Scientist: Which surface of the target does this nanobody cover? The target is a helicase-associated domain-containing protein from Prevotella.

Its sequence is: MAEKKSRAEAWQDKYDALCAYVKVHRQFPDKKKEESRGLLNWWKYNKKRIKQGKMDQRRIEMLQKLSDMRDEAYIKF

The starting nanobody is: QVQLQESGGGLVQAGGSLRLSCAVSGILVSLFFMYWYRQAPGKQRELVAIILTNGLTVYADSAKGRFTISRDNTKNTVYLQMDNLKPEDTAVYYCNAERGRLNYWGQGTQVTVSS

Here is the predicted structure of the unmutated complex.
Amino acid sequence: MAEKKSRAEAWQDKYDALCAYVKVHRQFPDKKKEESRGLLNWWKYNKKRIKQGKMDQRRIEMLQKLSDMRDEAYIKF
Amino acid sequence: QVQLQESGGGLVQAGGSLRLSCAVSGILVSLFFMYWYRQAPGKQRELVAIILTNGLTVYADSAKGRFTISRDNTKNTVYLQMDNLKPEDTAVYYCNAERGRLNYWGQGTQVTVSS
């Protein structure tokens, strides 16, 4: 039986993937590239949850740090 | 204490291949994000490849398709397979381990690619 990943582990996997992408590329993935569109959708979903007051402070701070890793010229959202 | 020791560098002709190793003691590589960086003379250190704790890999554009980062947890070692090497790949290559605020660096291994 394959071990099932928790919701917290799945969230962390997406965070780590987007963080690694930004560390290398200094920008979020291009929305036109199918392979990376899922990371952008994940980012937008988390921003929506913050706006709704449904996210704990630790994760808000993690997402802010991730956003701040981008070059200022690339920050749109 | 924690040690990261790179090896496998050297002189190679353009088009050739090298495999770098980063032997790690004092921590488990499976619990750390593992990175390869490189620094050429007169240039800033640049990130080449990452392998995450869950095995996901990310590559710089200059390395994608030619370099492969991998990990052997039983040997506590991280590798960088470098194929189709070009003179612009000439640099000192560094292994780096990160987990939260913990950050450890190796001393580097020289890679020189002749034209």

Colleague: It covers a helical face, where the target's nonpolar Ala17, Ala20 and Val24 lie beside the charged Asp16 and Lys23. Structures and outcomes alike are computed, so every verdict on binding reflects a predicted interface rather than a measurement. Numbering runs sequentially along each chain, without an antibody scheme.

Scientist: Each step makes a substitution in the best design so far. What does p.Leu28Pro do in CDR1?

Colleague: It gives a better predicted binder and is carried forward. Neither leucine nor proline keeps a consistent contact with the target, so contacts don't explain the gain. Proline restricts the backbone and might favor a useful loop shape.

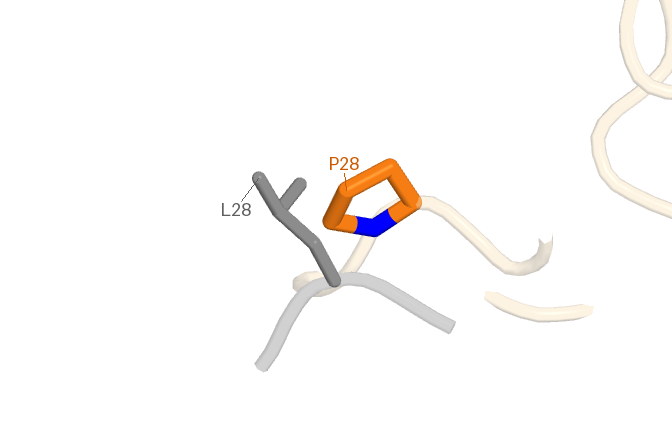
Close-up of p.Leu28Pro, with the old side chain gray and the new one orange; target residues, blue in close-ups, are too distant to appear here. Here and below, any dashes link polar atoms that lie close in one sampled model; the text goes by what most predictions agree on, which may be fewer bonds.

Scientist: What about p.Phe33Val, also in CDR1?

Colleague: The modelled interface deteriorates, so Phe33 stays. Its ring rests against the target's Asp16, whereas the valine variant cannot be placed reliably on the target. A short, branched side chain may fail to span that gap.

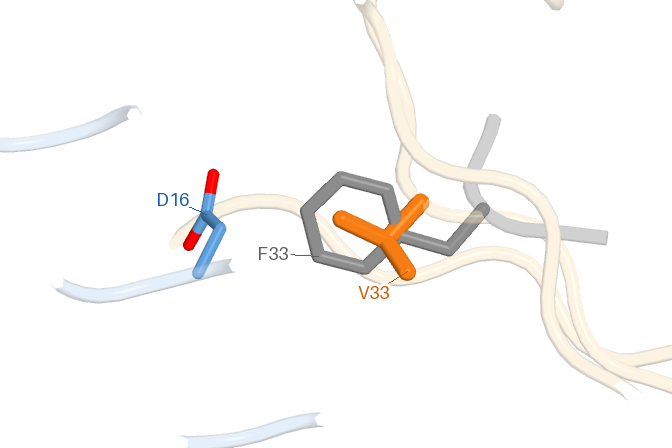
The p.Phe33Val substitution beside the target's Asp16.

Scientist: How does p.Tyr59Trp fare in CDR2?

Colleague: It is predicted to be very harmful and is dropped. The binder's Tyr59 makes a backbone hydrogen bond with the target's His25, and with tryptophan no dependable arrangement emerges. A backbone bond doesn't readily explain a side-chain preference, though the larger ring might shift the local structure.

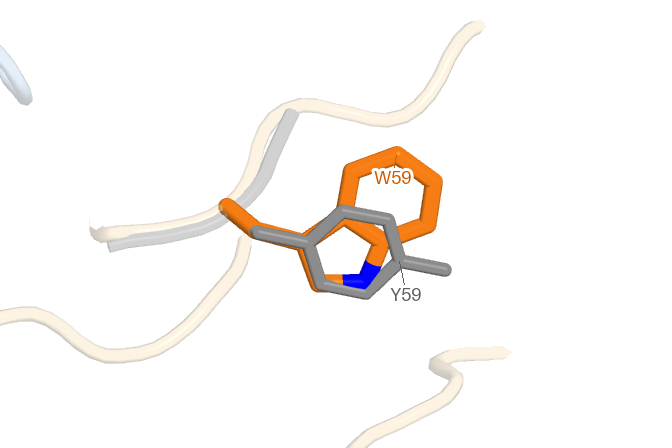
The p.Tyr59Trp substitution, with no target residue near enough to draw.

Scientist: Back in CDR1, what happens with p.Phe33Arg?

Colleague: That is a poorer predicted binder, and phenylalanine remains. Arginine could in principle pair with the target's Asp16, where the ring packs, but the variant's position on the target is uncertain. An opposite charge apparently doesn't replace a broad packing surface.

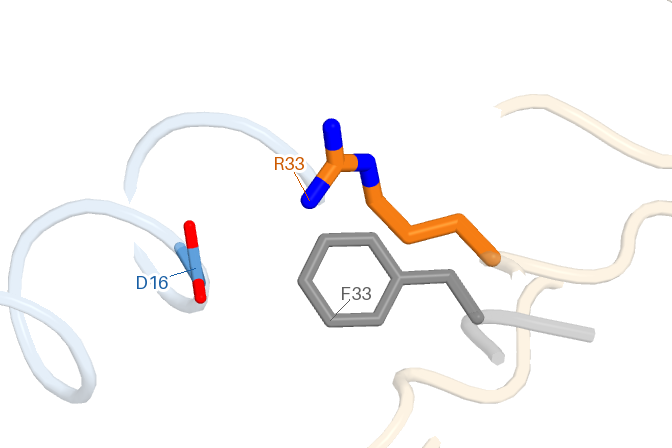
The p.Phe33Arg substitution next to the target's Asp16.

Scientist: And p.Val58Arg in CDR2?

Colleague: It is predicted to destabilize the complex severely, so Val58 is kept. Valine sits against the target's Ala20 and Val24, while the arginine variant has no convincing placement. A long, charged side chain probably suits this nonpolar patch poorly.

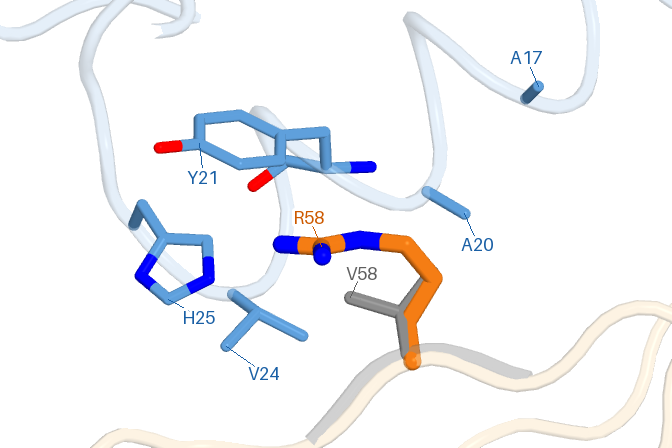
The p.Val58Arg variant laid onto the earlier design's pose, with the target's Ala17, Ala20, Tyr21, Val24 and His25.

Scientist: What does p.Glu98Asp do in CDR3?

Colleague: The modelled interface deteriorates sharply, and Glu98 stays. Glutamate forms a salt bridge with the target's Lys23; with aspartate, the complex is no longer predicted with confidence. The charge is the same but the side chain is one carbon shorter, which suggests that reach matters.

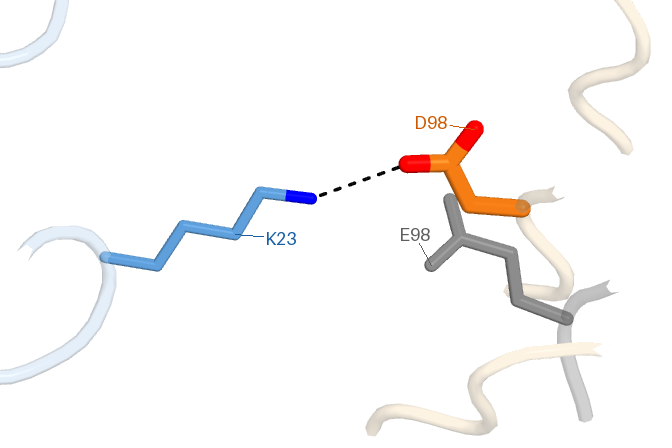
The p.Glu98Asp substitution with the target's Lys23.

Scientist: How about p.Ile50Phe in CDR2?

Colleague: It makes a much poorer predicted binder and is set aside. The binder's Ile50 lies against the target's Ala20 and Val24, and the variant finds no clear fit. Both side chains are hydrophobic, so the ring's size or shape is the likely difficulty.

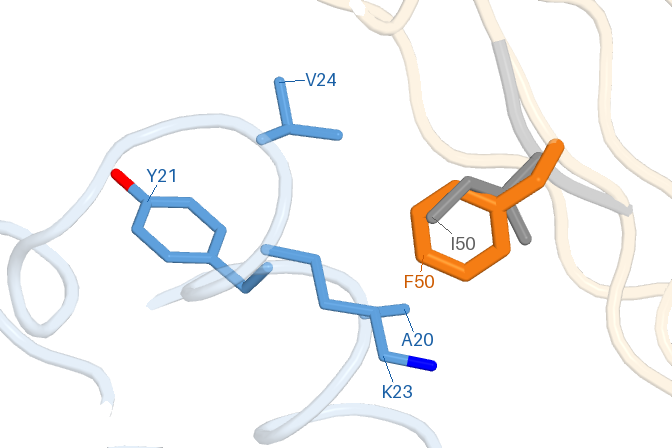
The p.Ile50Phe variant superimposed on the earlier design's pose, with the target's Ala20, Tyr21, Lys23 and Val24.

Scientist: What comes of p.Leu52Gly in the same loop?

Colleague: The prediction is that it does great harm, so Leu52 is retained. Leucine covers the target's Asp16 and Ala20, and with glycine the binding arrangement is unresolved. Removing the side chain presumably leaves a gap over the helix.

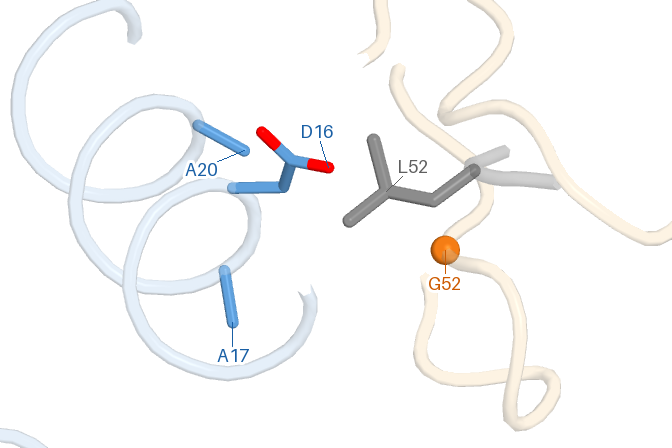
The p.Leu52Gly substitution opposite the target's Asp16, Ala17 and Ala20.

Scientist: And p.Asn54His, further along CDR2?

Colleague: It is predicted to destabilize the complex greatly and isn't kept. The binder's Asn54 only grazes the target's Asp13, yet histidine leaves the nanobody without a reliable placement. That light contact explains little, although the ring may be too bulky here.

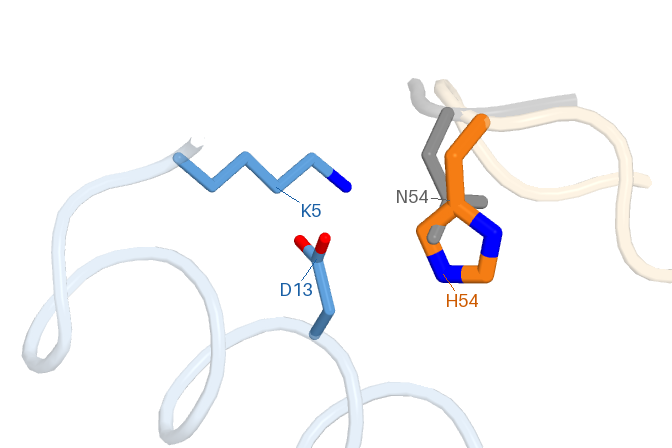
The p.Asn54His substitution near the target's Lys5 and Asp13.

Scientist: What does p.Leu52Ala give?

Colleague: A far poorer predicted binder, so leucine stays again. As with glycine, no trustworthy complex emerges. A methyl group seems too short to reproduce leucine's packing against the target's Asp16 and Ala20.

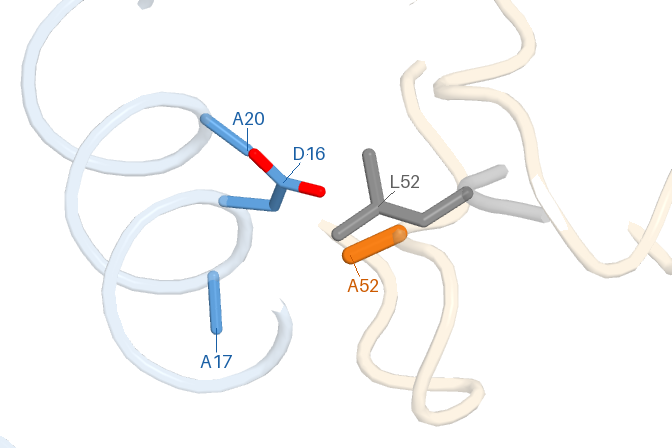
The p.Leu52Ala substitution with the target's Asp16, Ala17 and Ala20.

Scientist: How does p.Phe33Asp turn out?

Colleague: It is predicted to be very harmful and is discarded. The variant's orientation is uncertain, but it gives up the ring that meets the target's Asp16 and could bring negative charges together. Such repulsion might explain why the setback is larger than with valine or arginine.

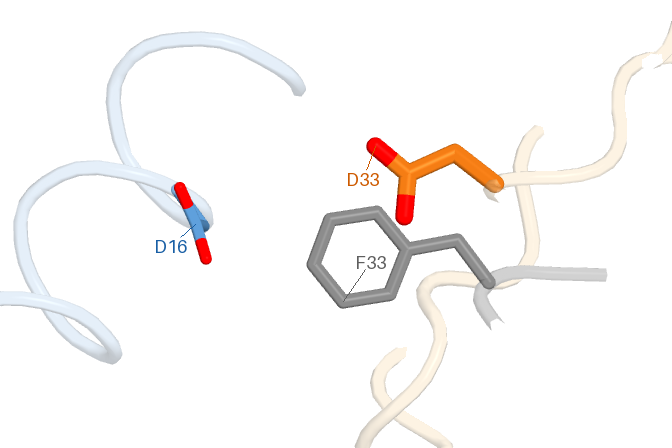
The p.Phe33Asp substitution alongside the target's Asp16.

Scientist: What about p.Leu56Phe in CDR2?

Colleague: The modelled interface improves greatly, and Phe56 joins Pro28 in the best design so far. Leucine only brushes the target's Ala17, whereas phenylalanine packs against it. The binder's Val58 also gains contact with the target's Tyr21. The broader ring probably fills spare room and helps this stretch settle onto the helix.

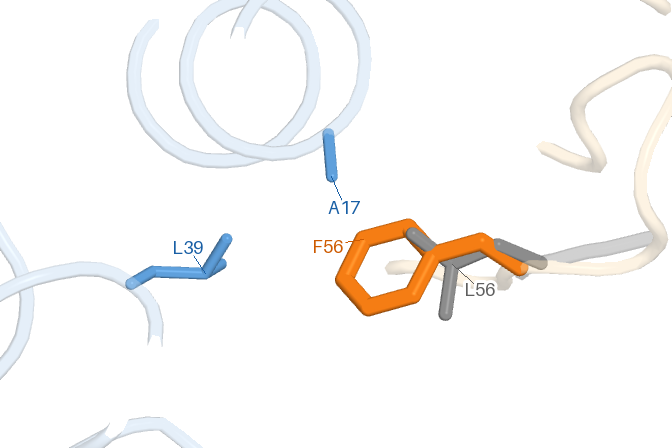
The p.Leu56Phe substitution beside the target's Ala17 and Leu39.

Scientist: What happens with p.Asn54Thr?

Colleague: It is predicted to stabilize the complex and is carried forward too. Asparagine's glancing contact with the target's Asp13 becomes real packing with threonine. Its compact, branched shape may fit where histidine's ring does not.

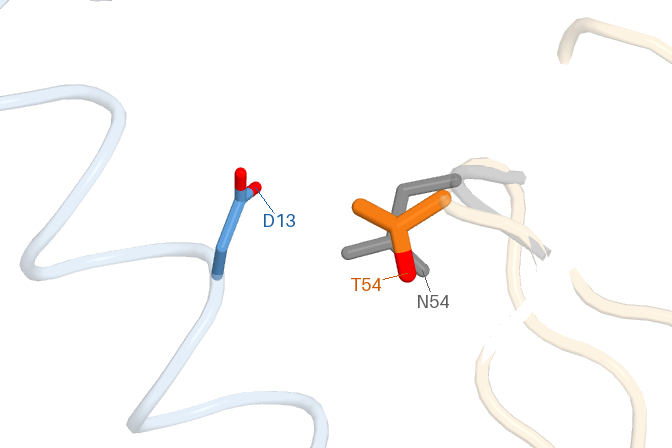
The p.Asn54Thr substitution with the target's Asp13.

Scientist: And p.Phe56Tyr?

Colleague: It is predicted to be harmless but no real help, so Phe56 stays. In the best design so far, phenylalanine lies against the target's Ala17 and Leu39, and tyrosine does the same. The shared ring appears to do the work, with little contribution from the hydroxyl.

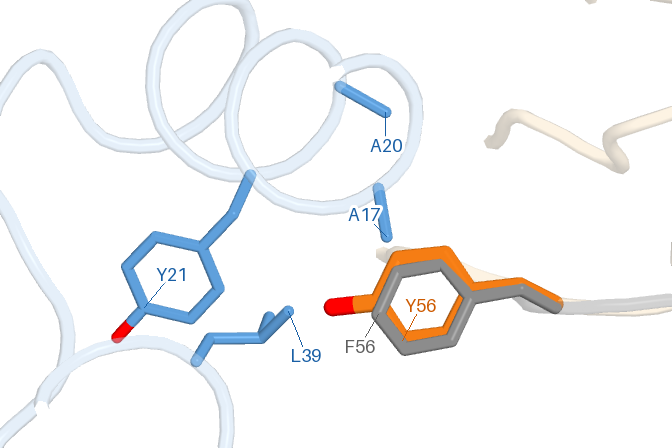
The p.Phe56Tyr substitution among the target's Ala17, Ala20, Tyr21 and Leu39.

Scientist: What does p.Tyr35Arg do in CDR1?

Colleague: The result is a much poorer predicted binder, and Tyr35 is kept. Tyrosine both hydrogen-bonds to the target's Lys23 and packs along it, while the arginine variant has no well-defined placement. Losing the ring probably hurts, and a positive charge beside lysine may add repulsion.

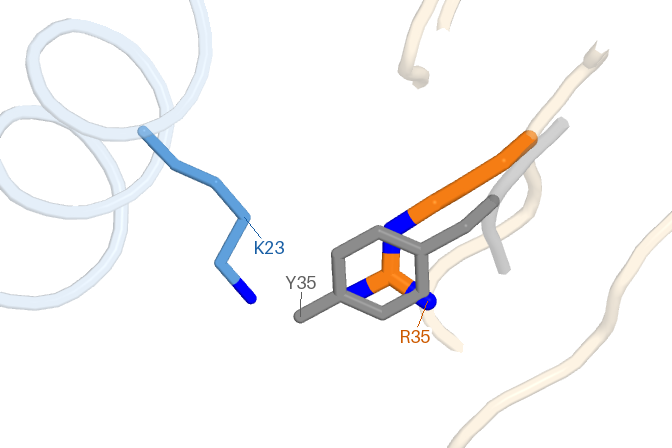
The p.Tyr35Arg substitution near the target's Lys23.

Scientist: How about p.Tyr35Gly at the same position?

Colleague: The modelled interface deteriorates badly, so tyrosine remains. Glycine makes no lasting contact with the target, giving up both the hydrogen bond and the packing with Lys23. The binder's Ile50 also loses contact with the target's Val24. Since glycine adds no charge, losing tyrosine seems damaging in itself, perhaps partly because it supports neighboring packing.

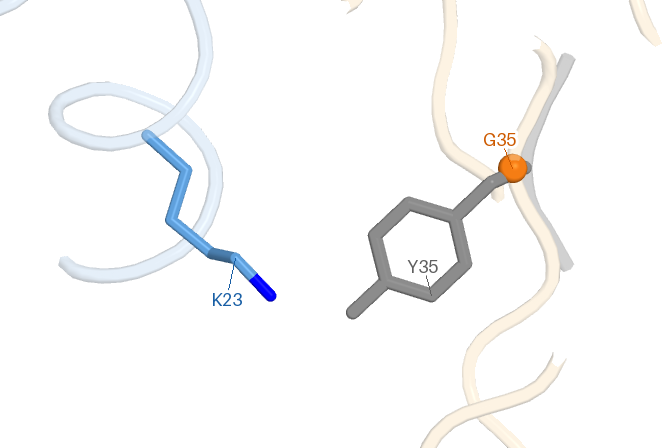
The p.Tyr35Gly substitution opposite the target's Lys23.

Scientist: What comes of p.Glu98Met in CDR3?

Colleague: It is predicted to be harmful, and glutamate stays. The salt bridge to the target's Lys23 gives way to a faint touch from uncharged methionine. Taken with the aspartate step, this suggests that the position needs both negative charge and enough length.

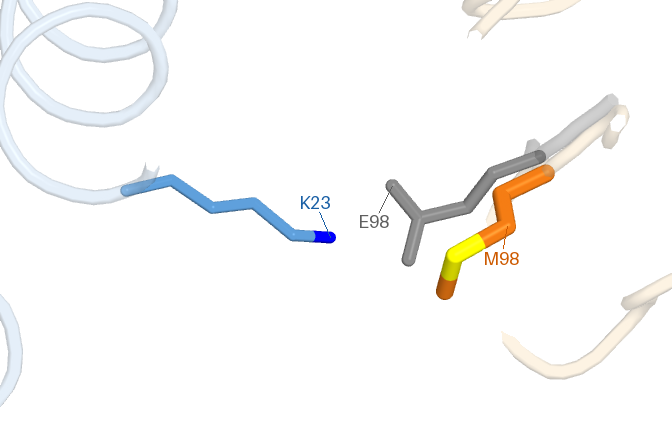
The p.Glu98Met substitution beside the target's Lys23.

Scientist: And p.Thr54Arg in CDR2?

Colleague: It is predicted to destabilize the complex strongly, so Thr54 is retained. Where threonine packs against the target's Asp13, arginine forms a salt bridge with it, but also comes close to the target's positive Lys5. Meanwhile, the binder's Phe56 loses its packing with the target's Leu39. Repulsion and disturbed packing plausibly outweigh the new bridge.

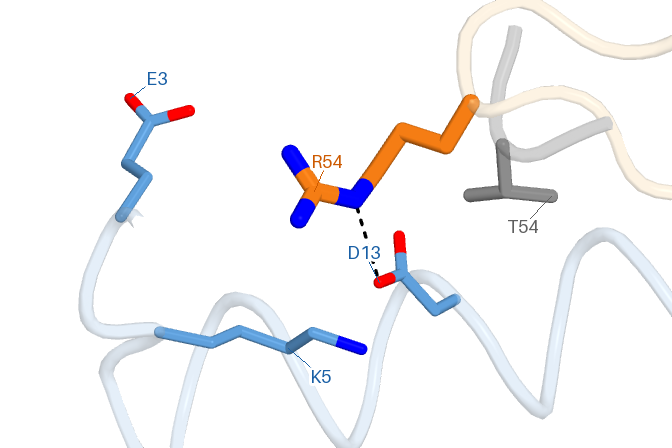
The p.Thr54Arg substitution with the target's Glu3, Lys5 and Asp13.

Scientist: Which design comes out best overall?

Colleague: The one carrying p.Leu28Pro + p.Asn54Thr + p.Leu56Phe. It is a far better predicted binder than the starting nanobody, although confidence in its modelled interface is moderate.

Its sequence is: QVQLQESGGGLVQAGGSLRLSCAVSGIPVSLFFMYWYRQAPGKQRELVAIILTTGFTVYADSAKGRFTISRDNTKNTVYLQMDNLKPEDTAVYYCNAERGRLNYWGQGTQVTVSS

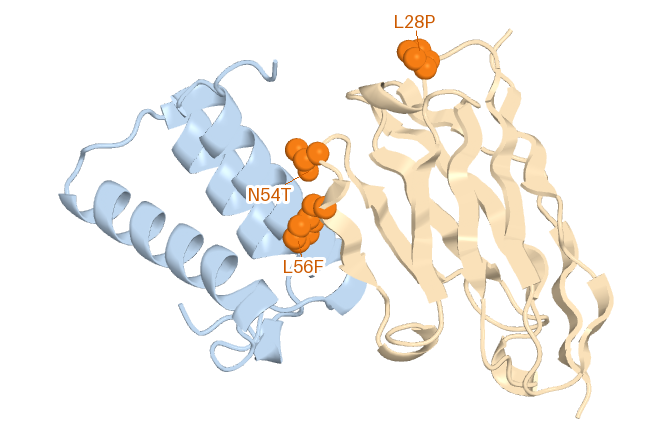
The whole final complex, with the target pale blue, the binder pale orange and the side chains that differ from the start as orange spheres.

Scientist: So what does this target want from a binder?

Colleague: The predictions favor a closely fitted hydrophobic surface, mostly from CDR2. The binder's Ile50, Leu52 and Val58 gather around the target's Ala20, with Ile50 and Val58 also covering Val24. An aromatic ring at binder position 56, either phenylalanine or tyrosine, reaches the target's Ala17 and Leu39. The framework's Leu47 also lies against the target's Lys23 and Val24, but no step tests it.

The charged residues call for different partners. The target's Lys23 is best served by the binder's Tyr35, for packing and a hydrogen bond, and Glu98, for a salt bridge. At the target's Asp16 and Asp13, packing from the binder's Phe33 and compact Thr54 is favored over arginine, despite its complementary charge. Away from the contacts, the binder's Pro28 is predicted to help.

In the binder, the predictions argue against shrinking Leu52, removing the rings at 33 or 35, and shortening or neutralizing Glu98. They also disfavor phenylalanine at 50, histidine or arginine at 54, arginine at 58 and tryptophan in place of Tyr59.